# Reading a nanobody interface on a DUF6573 family protein

Our target is a DUF6573 family protein from Actinomycetes, or possibly one domain of it. The site is mostly helical, with tryptophans set among acidic residues and a rim of loops and strand.

The target sequence: MTDERDPMRELFGEVIHTYTRAQALADGSLIDVTETAAEAGFRLPVAVTRTVWLRYCEWPEELGTGQSTEGRLWDVLWLAVWAARTAAEPSARITYTLGVVPVDDPEGDPVDVRLWAAITGEGAGGAPVVTIGAPEDW

The starting nanobody: EVQLVESGGGLVQTGDSLRLSCAASGSNQSKNFYAWFRQAPGKQRELVARVTSSYATVYADFAKVRFTISRDTAKQTVYLQMSSLRPEDTAVYYCAVLTPIGDYWGQGTQVTVSS

Modelled complex:
Amino acid sequence: MTDERDPMRELFGEVIHTYTRAQALADGSLIDVTETAAEAGFRLPVAVTRTVWLRYCEWPEELGTGQSTEGRLWDVLWLAVWAARTAAEPSARITYTLGVVPVDDPEGDPVDVRLWAAITGEGAGGAPVVTIGAPEDW
Amino acid sequence: EVQLVESGGGLVQTGDSLRLSCAASGSNQSKNFYAWFRQAPGKQRELVARVTSSYATVYADFAKVRFTISRDTAKQTVYLQMSSLRPEDTAVYYCAVLTPIGDYWGQGTQVTVSS
Repeated sequence: MTDERDPMRELFGEVIHTYTRAQALADGSLIDVTETAAEAGFRLPVAVTRTVWLRYCEWPEELGTGQSTEGRLWDVLWLAVWAARTAAEPSARITYTLGVVPVDDPEGDPVDVRLWAAITGEGAGGAPVVTIGAPEDW
Repeated sequence: EVQLVESGGGLVQTGDSLRLSCAASGSNQSKNFYAWFRQAPGKQRELVARVTSSYATVYADFAKVRFTISRDTAKQTVYLQMSSLRPEDTAVYYCAVLTPIGDYWGQGTQVTVSS
């Protein structure tokens, strides 16, 4: 269902009030990380929230302490896979702990932060997708 | 196939330091995590420390002050610096490479701390 004038707009008034995963990807509220996630063993499209991306993935190059966005993203993704592998029961939602050096304390020790990963039907046509976020993103 | 060889264990006295080394061969993934685990007789194997792809480290509570994990990616070697050793640290220490397709373990190195 694409851009049409105008009987369609009236029918989709409620759609104007919903916020889709496609819109979240387009406006940067979710960051698509599917390619890297596939390397870690995910079999579905994966996105991280902007909170997770800015706090726990992105590493400004000027900080220069051996950290990198790639390595930090890998940790976020692989620790989720690790948690899912070691869970006692399969679940559509898990929580796990990430050890991470904060961007605002780049020479400090890693701190433990809690993340969640969830499978939902928010993909096109209700297809399953994965979102990883911080507790405040839930 | 990944092979892991631990070294540096031995018999020491309370208060001593030891440095364990783990050489990994056959691994081609820079994205592997490395870890040290330990197992005392009759106990479950437990995490001592883990170092990630971003060089972030995580320690068990008993290790946070006294042990330091580090890695040299160019040499594919992981180290565990242990200080202020205590009799309760007596265990077989295992190096591990943690990967998305499976975990690989060394044969272990014995650390014995006498009173």

We number each chain sequentially, without an antibody numbering scheme. All the structures and binding effects here are computed, and none is measured at the bench.

The target's helices present W74, W78, L79 and W82, along with the acids E39, E70 and D75. Its G66 and Q67 lie in a loop, G99 in a strand, and P110 in another loop. We compare each mutant with the best design so far, and carry its mutations forward only if it comes out ahead.

## Around the target's D75 and W78

We begin in the binder's CDR2 with T52H. The threonine hydrogen-bonds to the target's D75. This mutant is predicted to bind worse, and the model cannot place it reliably. Histidine can donate a hydrogen bond too, but its ring probably cannot do so from where the short threonine does.

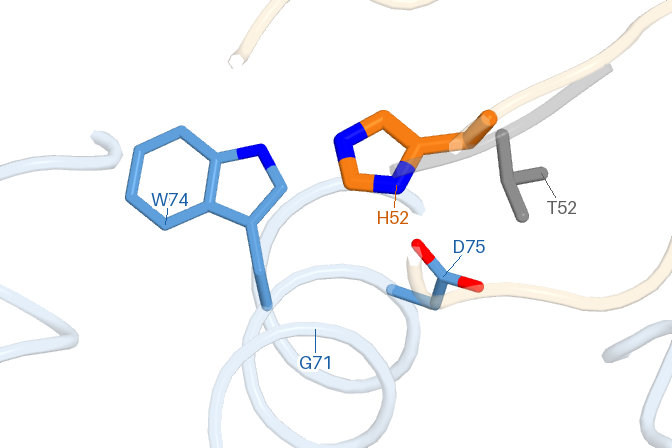
T52H, laid onto the earlier design's pose beside target G71, W74 and D75, with the old side chain gray, the new one orange and target residues blue. These views use one predicted model apiece and draw its polar contacts as dashes; the description keeps to bonds found in a majority of the models.

Now take F33I/A56T. The binder's F33, in CDR1, rests against target D75, W78 and L79, while its A56, in CDR2, meets target G99 and P110. Predicted binding is far weaker, with no dependable pose. Losing the ring or crowding the alanine's spot could each be responsible.

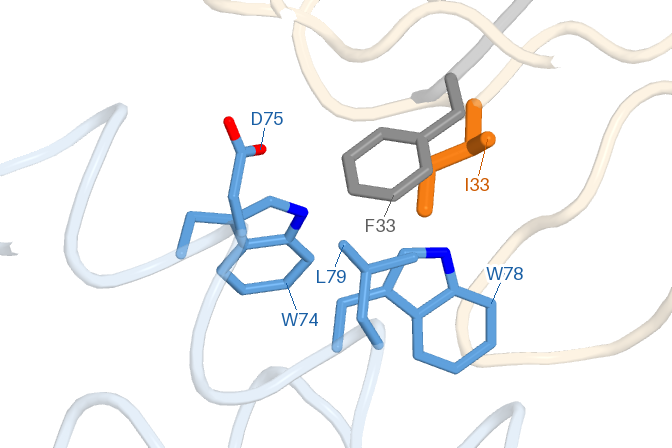
F33I among target W74, D75, W78 and L79.

What about F33I alone, changing just the ring that lies against W78 and its neighbors? It too is predicted to bind much worse, and its position is uncertain. So this mutation is enough to explain the previous result, and A56T remains unjudged. Isoleucine is hydrophobic, but presumably lacks the reach and flat face of phenylalanine.

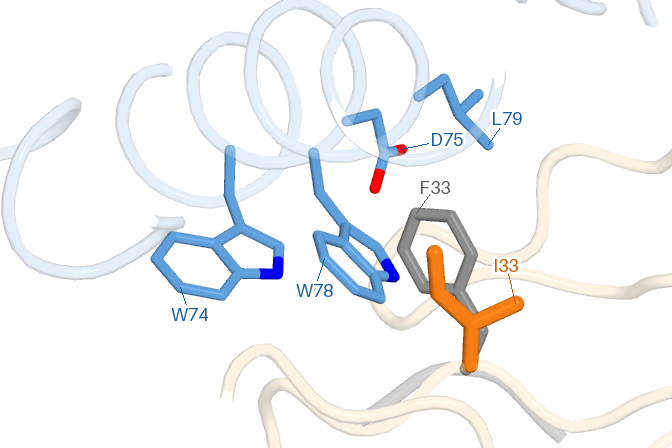
The single mutation F33I, with target W74, D75, W78 and L79.

## The edges of the site

A56L/T57L puts two leucines into CDR2. A56 sits against the target's G99 and P110, and T57 makes no lasting contact. The pair is computed to be strongly unfavorable, leaving no trustworthy arrangement. Leucine may be too large at 56, though we cannot exclude an effect at 57.

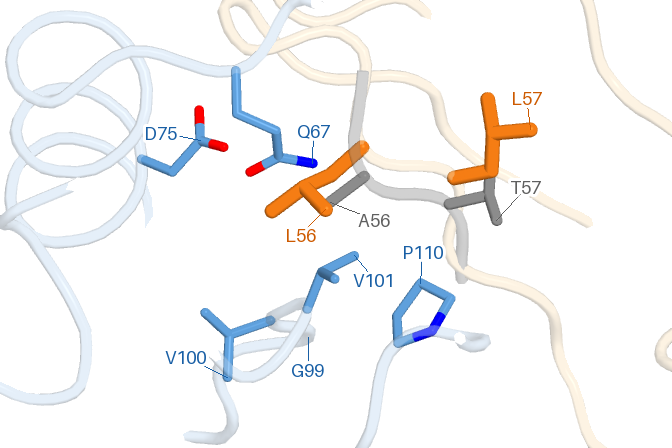
A56L/T57L near target Q67, D75, G99, V100, V101 and P110.

Over in CDR3, L98I swaps the leucine that leans on target W82 for its isomer. This is predicted to diminish binding sharply, and the pose becomes unreliable. The size is the same, so shape is the likely issue: isoleucine branches right beside the backbone, which could alter the loop or its fit against the tryptophan.

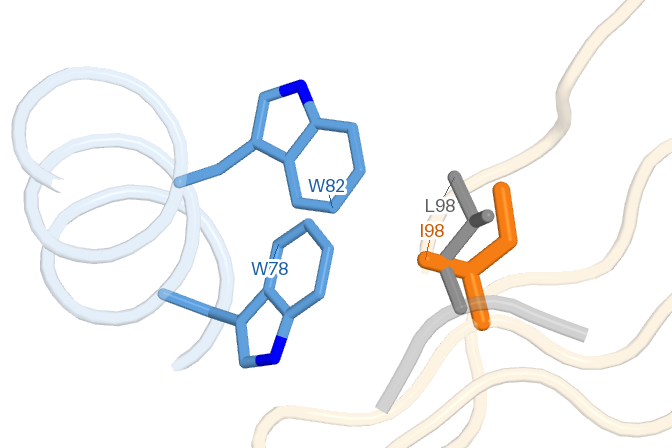
L98I beside target W78 and W82.

With A56Y, a large ring replaces the methyl group touching target G99 and P110. The mutation is expected to hurt, and no clear binding mode emerges. All three larger residues tried here appear in mutants that fall behind, which suggests limited room, although only tyrosine is tested alone.

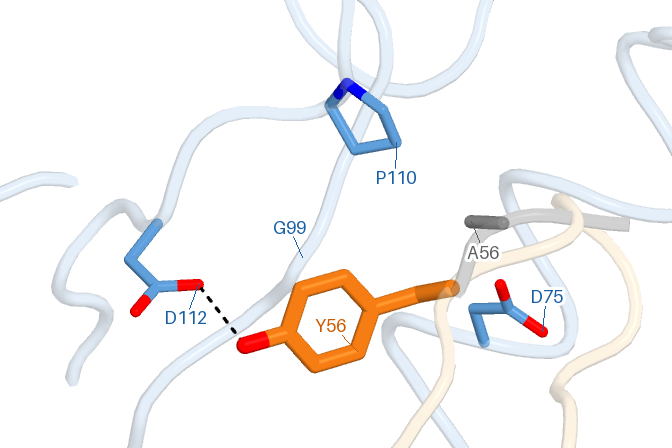
A56Y with target D75, G99, P110 and D112.

## Charges and hydrogen bonds

K31W/T52Y changes two polar positions. The binder's K31, in CDR1, forms salt bridges with target E39 and E70, lies against E70 and W74, and has a backbone hydrogen bond to W74. T52 bonds to target D75. This mutant is predicted to bind far worse and cannot be positioned with confidence. Tryptophan offers the glutamates no charge, and tyrosine may overfill position 52; either could matter.

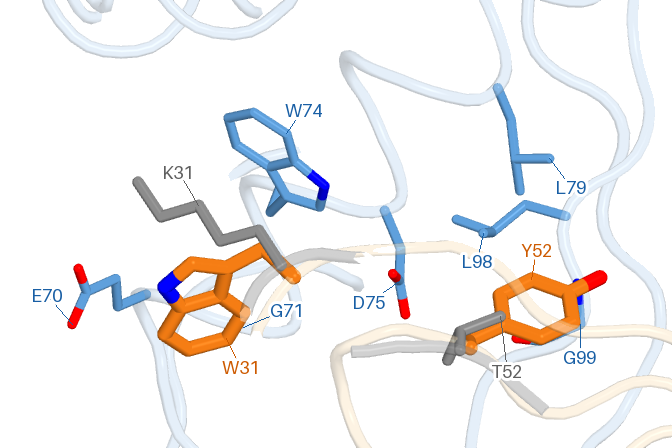
K31W/T52Y amid target E70, G71, W74, D75, L79, L98 and G99.

R50H/S54T stays within CDR2. R50 only grazes target L79. S54 hydrogen-bonds to target D75, touches R72, and bonds through its backbone to Q67. Predicted binding is weaker, and the placement is unclear. Threonine keeps the hydroxyl but adds a methyl that may not fit, though R50H could also contribute.

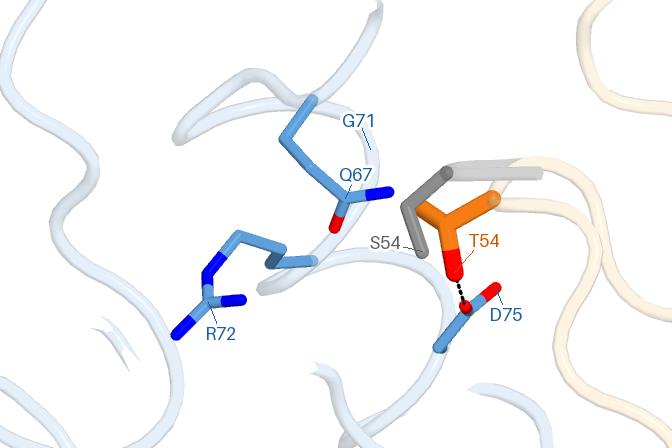
S54T with target Q67, G71, R72 and D75.

D103R reverses a charge in CDR3, at an aspartate with no persistent contact with the target. It is computed to be highly unfavorable, with no settled pose. The contacts do not explain this.

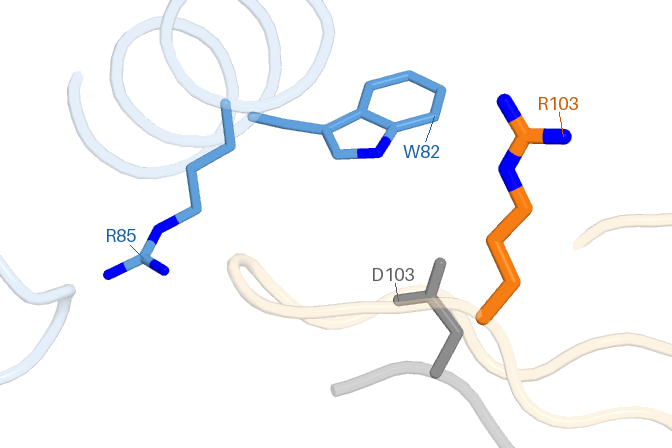
D103R, shown with target W82 and R85.

In T52R/L98W, we replace both the threonine bonded to target D75 and the leucine against target W82. The combination is expected to hurt badly, and the model finds no convincing complex. Arginine beside an acid sounds attractive, as does tryptophan beside tryptophan, but either may be too bulky here.

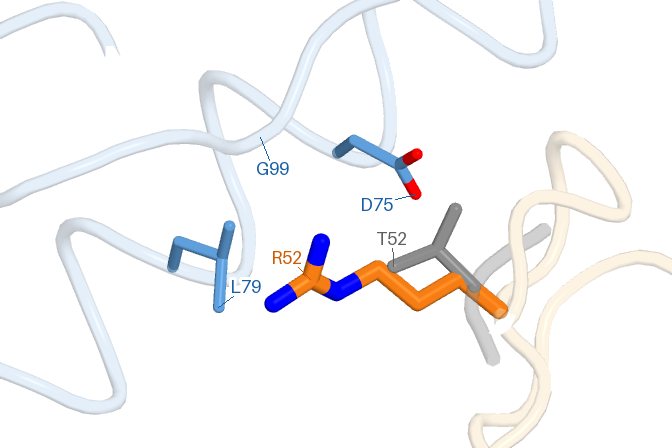
T52R near target D75, L79 and G99.

F33N/S54L exchanges the ring on target D75, W78 and L79, together with the serine that meets Q67, R72 and D75. This mutant is predicted to bind much worse, and where it sits is uncertain. Asparagine gives up aromatic packing, as isoleucine did, while leucine brings bulk to a polar spot. We cannot divide the blame.

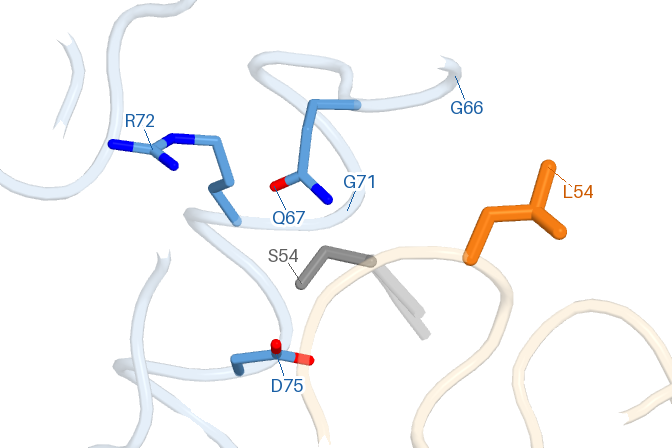
S54L, laid onto the earlier design's pose, with target G66, Q67, G71, R72 and D75.

D103S puts a small, neutral residue at the CDR3 aspartate that has no regular partner on the target. Predicted binding is far weaker, again without a reliable pose. Since serine and arginine both fare poorly, the aspartate itself seems to matter. Perhaps it supports the loop's shape or offers a longer-range attraction, but the contacts cannot tell us.

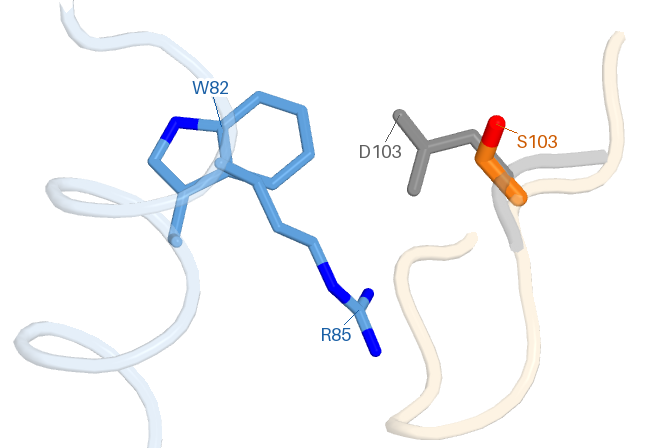
D103S, shown with target W82 and R85.

K31H/T52S alters the lysine bridging target E39 and E70 and the threonine bonded to D75. Together they are predicted to diminish binding greatly, and the docking is doubtful. Histidine is shorter than lysine and mostly uncharged, and serine lacks a methyl that may steady the hydroxyl. Neither mutation is isolated, and the starting nanobody is still the best design so far.

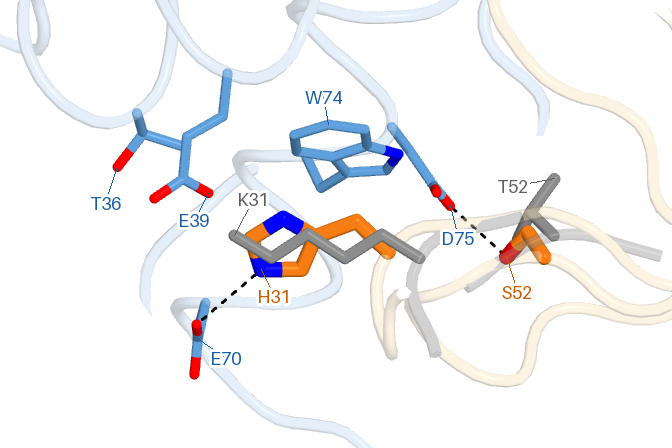
K31H/T52S with target T36, E39, E70, W74 and D75.

## Where the three CDRs meet the helices

Consider S54G/L98F. The binder's S54 contacts target Q67, R72 and D75, and its L98 rests on target W82. This mutant is predicted to bind far better, so both mutations are carried forward.

G54 keeps the backbone hydrogen bond to Q67 and now bonds to D75 through its backbone too, while the R72 contact goes. F98 lies against W78 instead of W82. Elsewhere, the binder's S30 touches and hydrogen-bonds to target E70, and K31 settles against E39 but loses its backbone bond to W74. The binder's P100 leaves target A40. Glycine may let CDR2 nestle closer, but this pair alone cannot show which mutation deserves the credit.

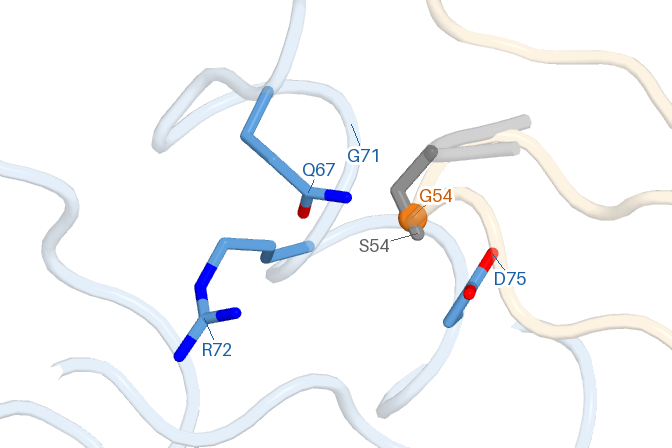
S54G with target Q67, G71, R72 and D75.

S53G/Y55G puts glycines on either side of G54. The binder's S53 touches target G71 and W74 and bonds through its backbone to D75. Y55 lies along target G66 and Q67, hydrogen-bonding to the G66 backbone. The pair is computed to be very unfavorable, with no credible pose. Two contacting side chains are gone, and three consecutive glycines probably leave the loop too floppy.

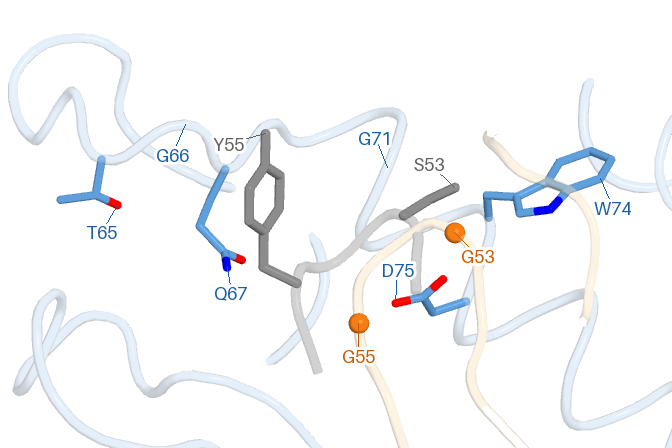
S53G/Y55G beside target T65, G66, Q67, G71, W74 and D75.

K31R keeps the positive charge of the lysine, which pairs with target E39 and E70 and lies against both and W74. The mutant is predicted to bind worse than S54G/L98F. Arginine retains both salt bridges and the W74 contact, and adds a backbone bond to W74. But it no longer fits closely against the glutamates, and the binder also loses the packing of S30 on E70 and of T52 on D75. Its broader tip seems to nudge the neighboring residues out of place.

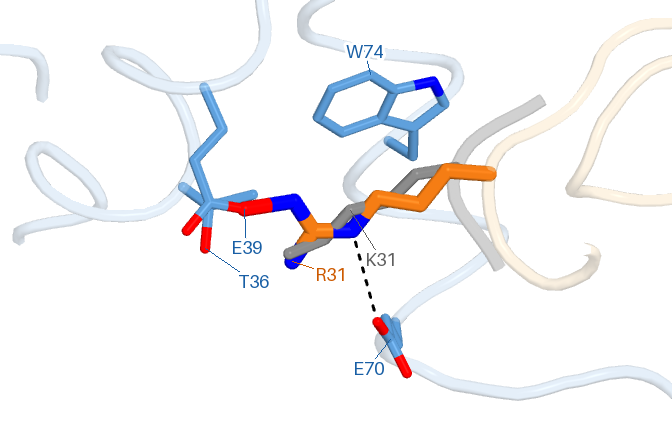
K31R with target T36, E39, E70 and W74.

F98L restores leucine where the phenylalanine lies against target W78. It is predicted to boost binding, and we keep it. L98 now touches both W78 and W82, and the binder's P100 regains target A40, although S30 loses its hydrogen bond to E70. Leucine apparently fits between the two tryptophans better than a rigid ring does.

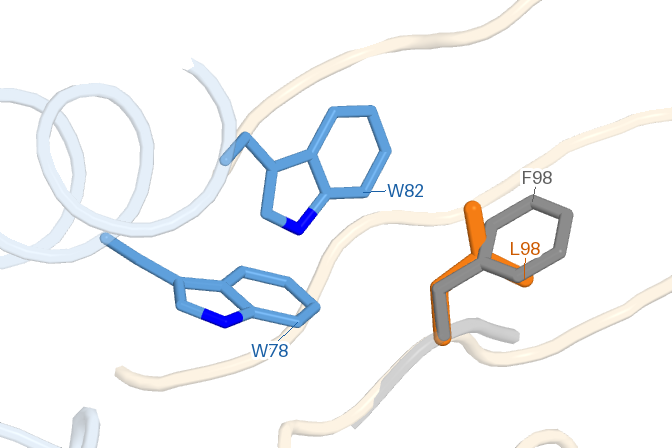
F98L beside target W78 and W82.

## What this target asks of a binder

The best design overall differs from the start only by S54G. It is predicted to bind far better, with a confidently modelled interface, so we can now credit that gain to the glycine.

Its sequence: EVQLVESGGGLVQTGDSLRLSCAASGSNQSKNFYAWFRQAPGKQRELVARVTSGYATVYADFAKVRFTISRDTAKQTVYLQMSSLRPEDTAVYYCAVLTPIGDYWGQGTQVTVSS

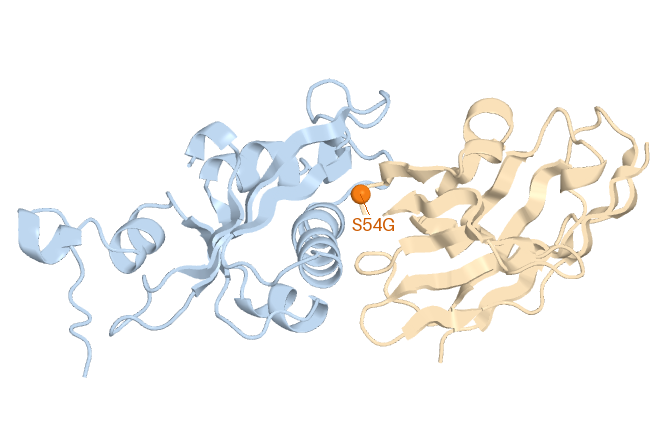
The whole final complex, with the target pale blue, the binder pale orange and the change from the start, S54G, marked by orange spheres.

In CDR1, the predictions favor lysine at 31, between the target's E39 and E70, and phenylalanine at 33, against its W78 and L79. In CDR3, they favor leucine at 98, spanning target W78 and W82, alongside P100, which meets A40, W74 and W78 and is never varied here.

In CDR2, they favor small residues around the target's D75: threonine at 52 for a side-chain hydrogen bond, and serine at 53 and glycine at 54 for backbone ones. Y55 covers the target's G66 and Q67, and A56 fits against its G99 and P110.

The predictions argue against added bulk at 52, 54 or 56, against stripping 53 and 55 together, and against replacing D103, despite its lack of steady contact. Even lookalike mutations such as K31R and L98I are expected to hurt, so this surface appears to ask for the exact shape of a side chain as well as its chemistry.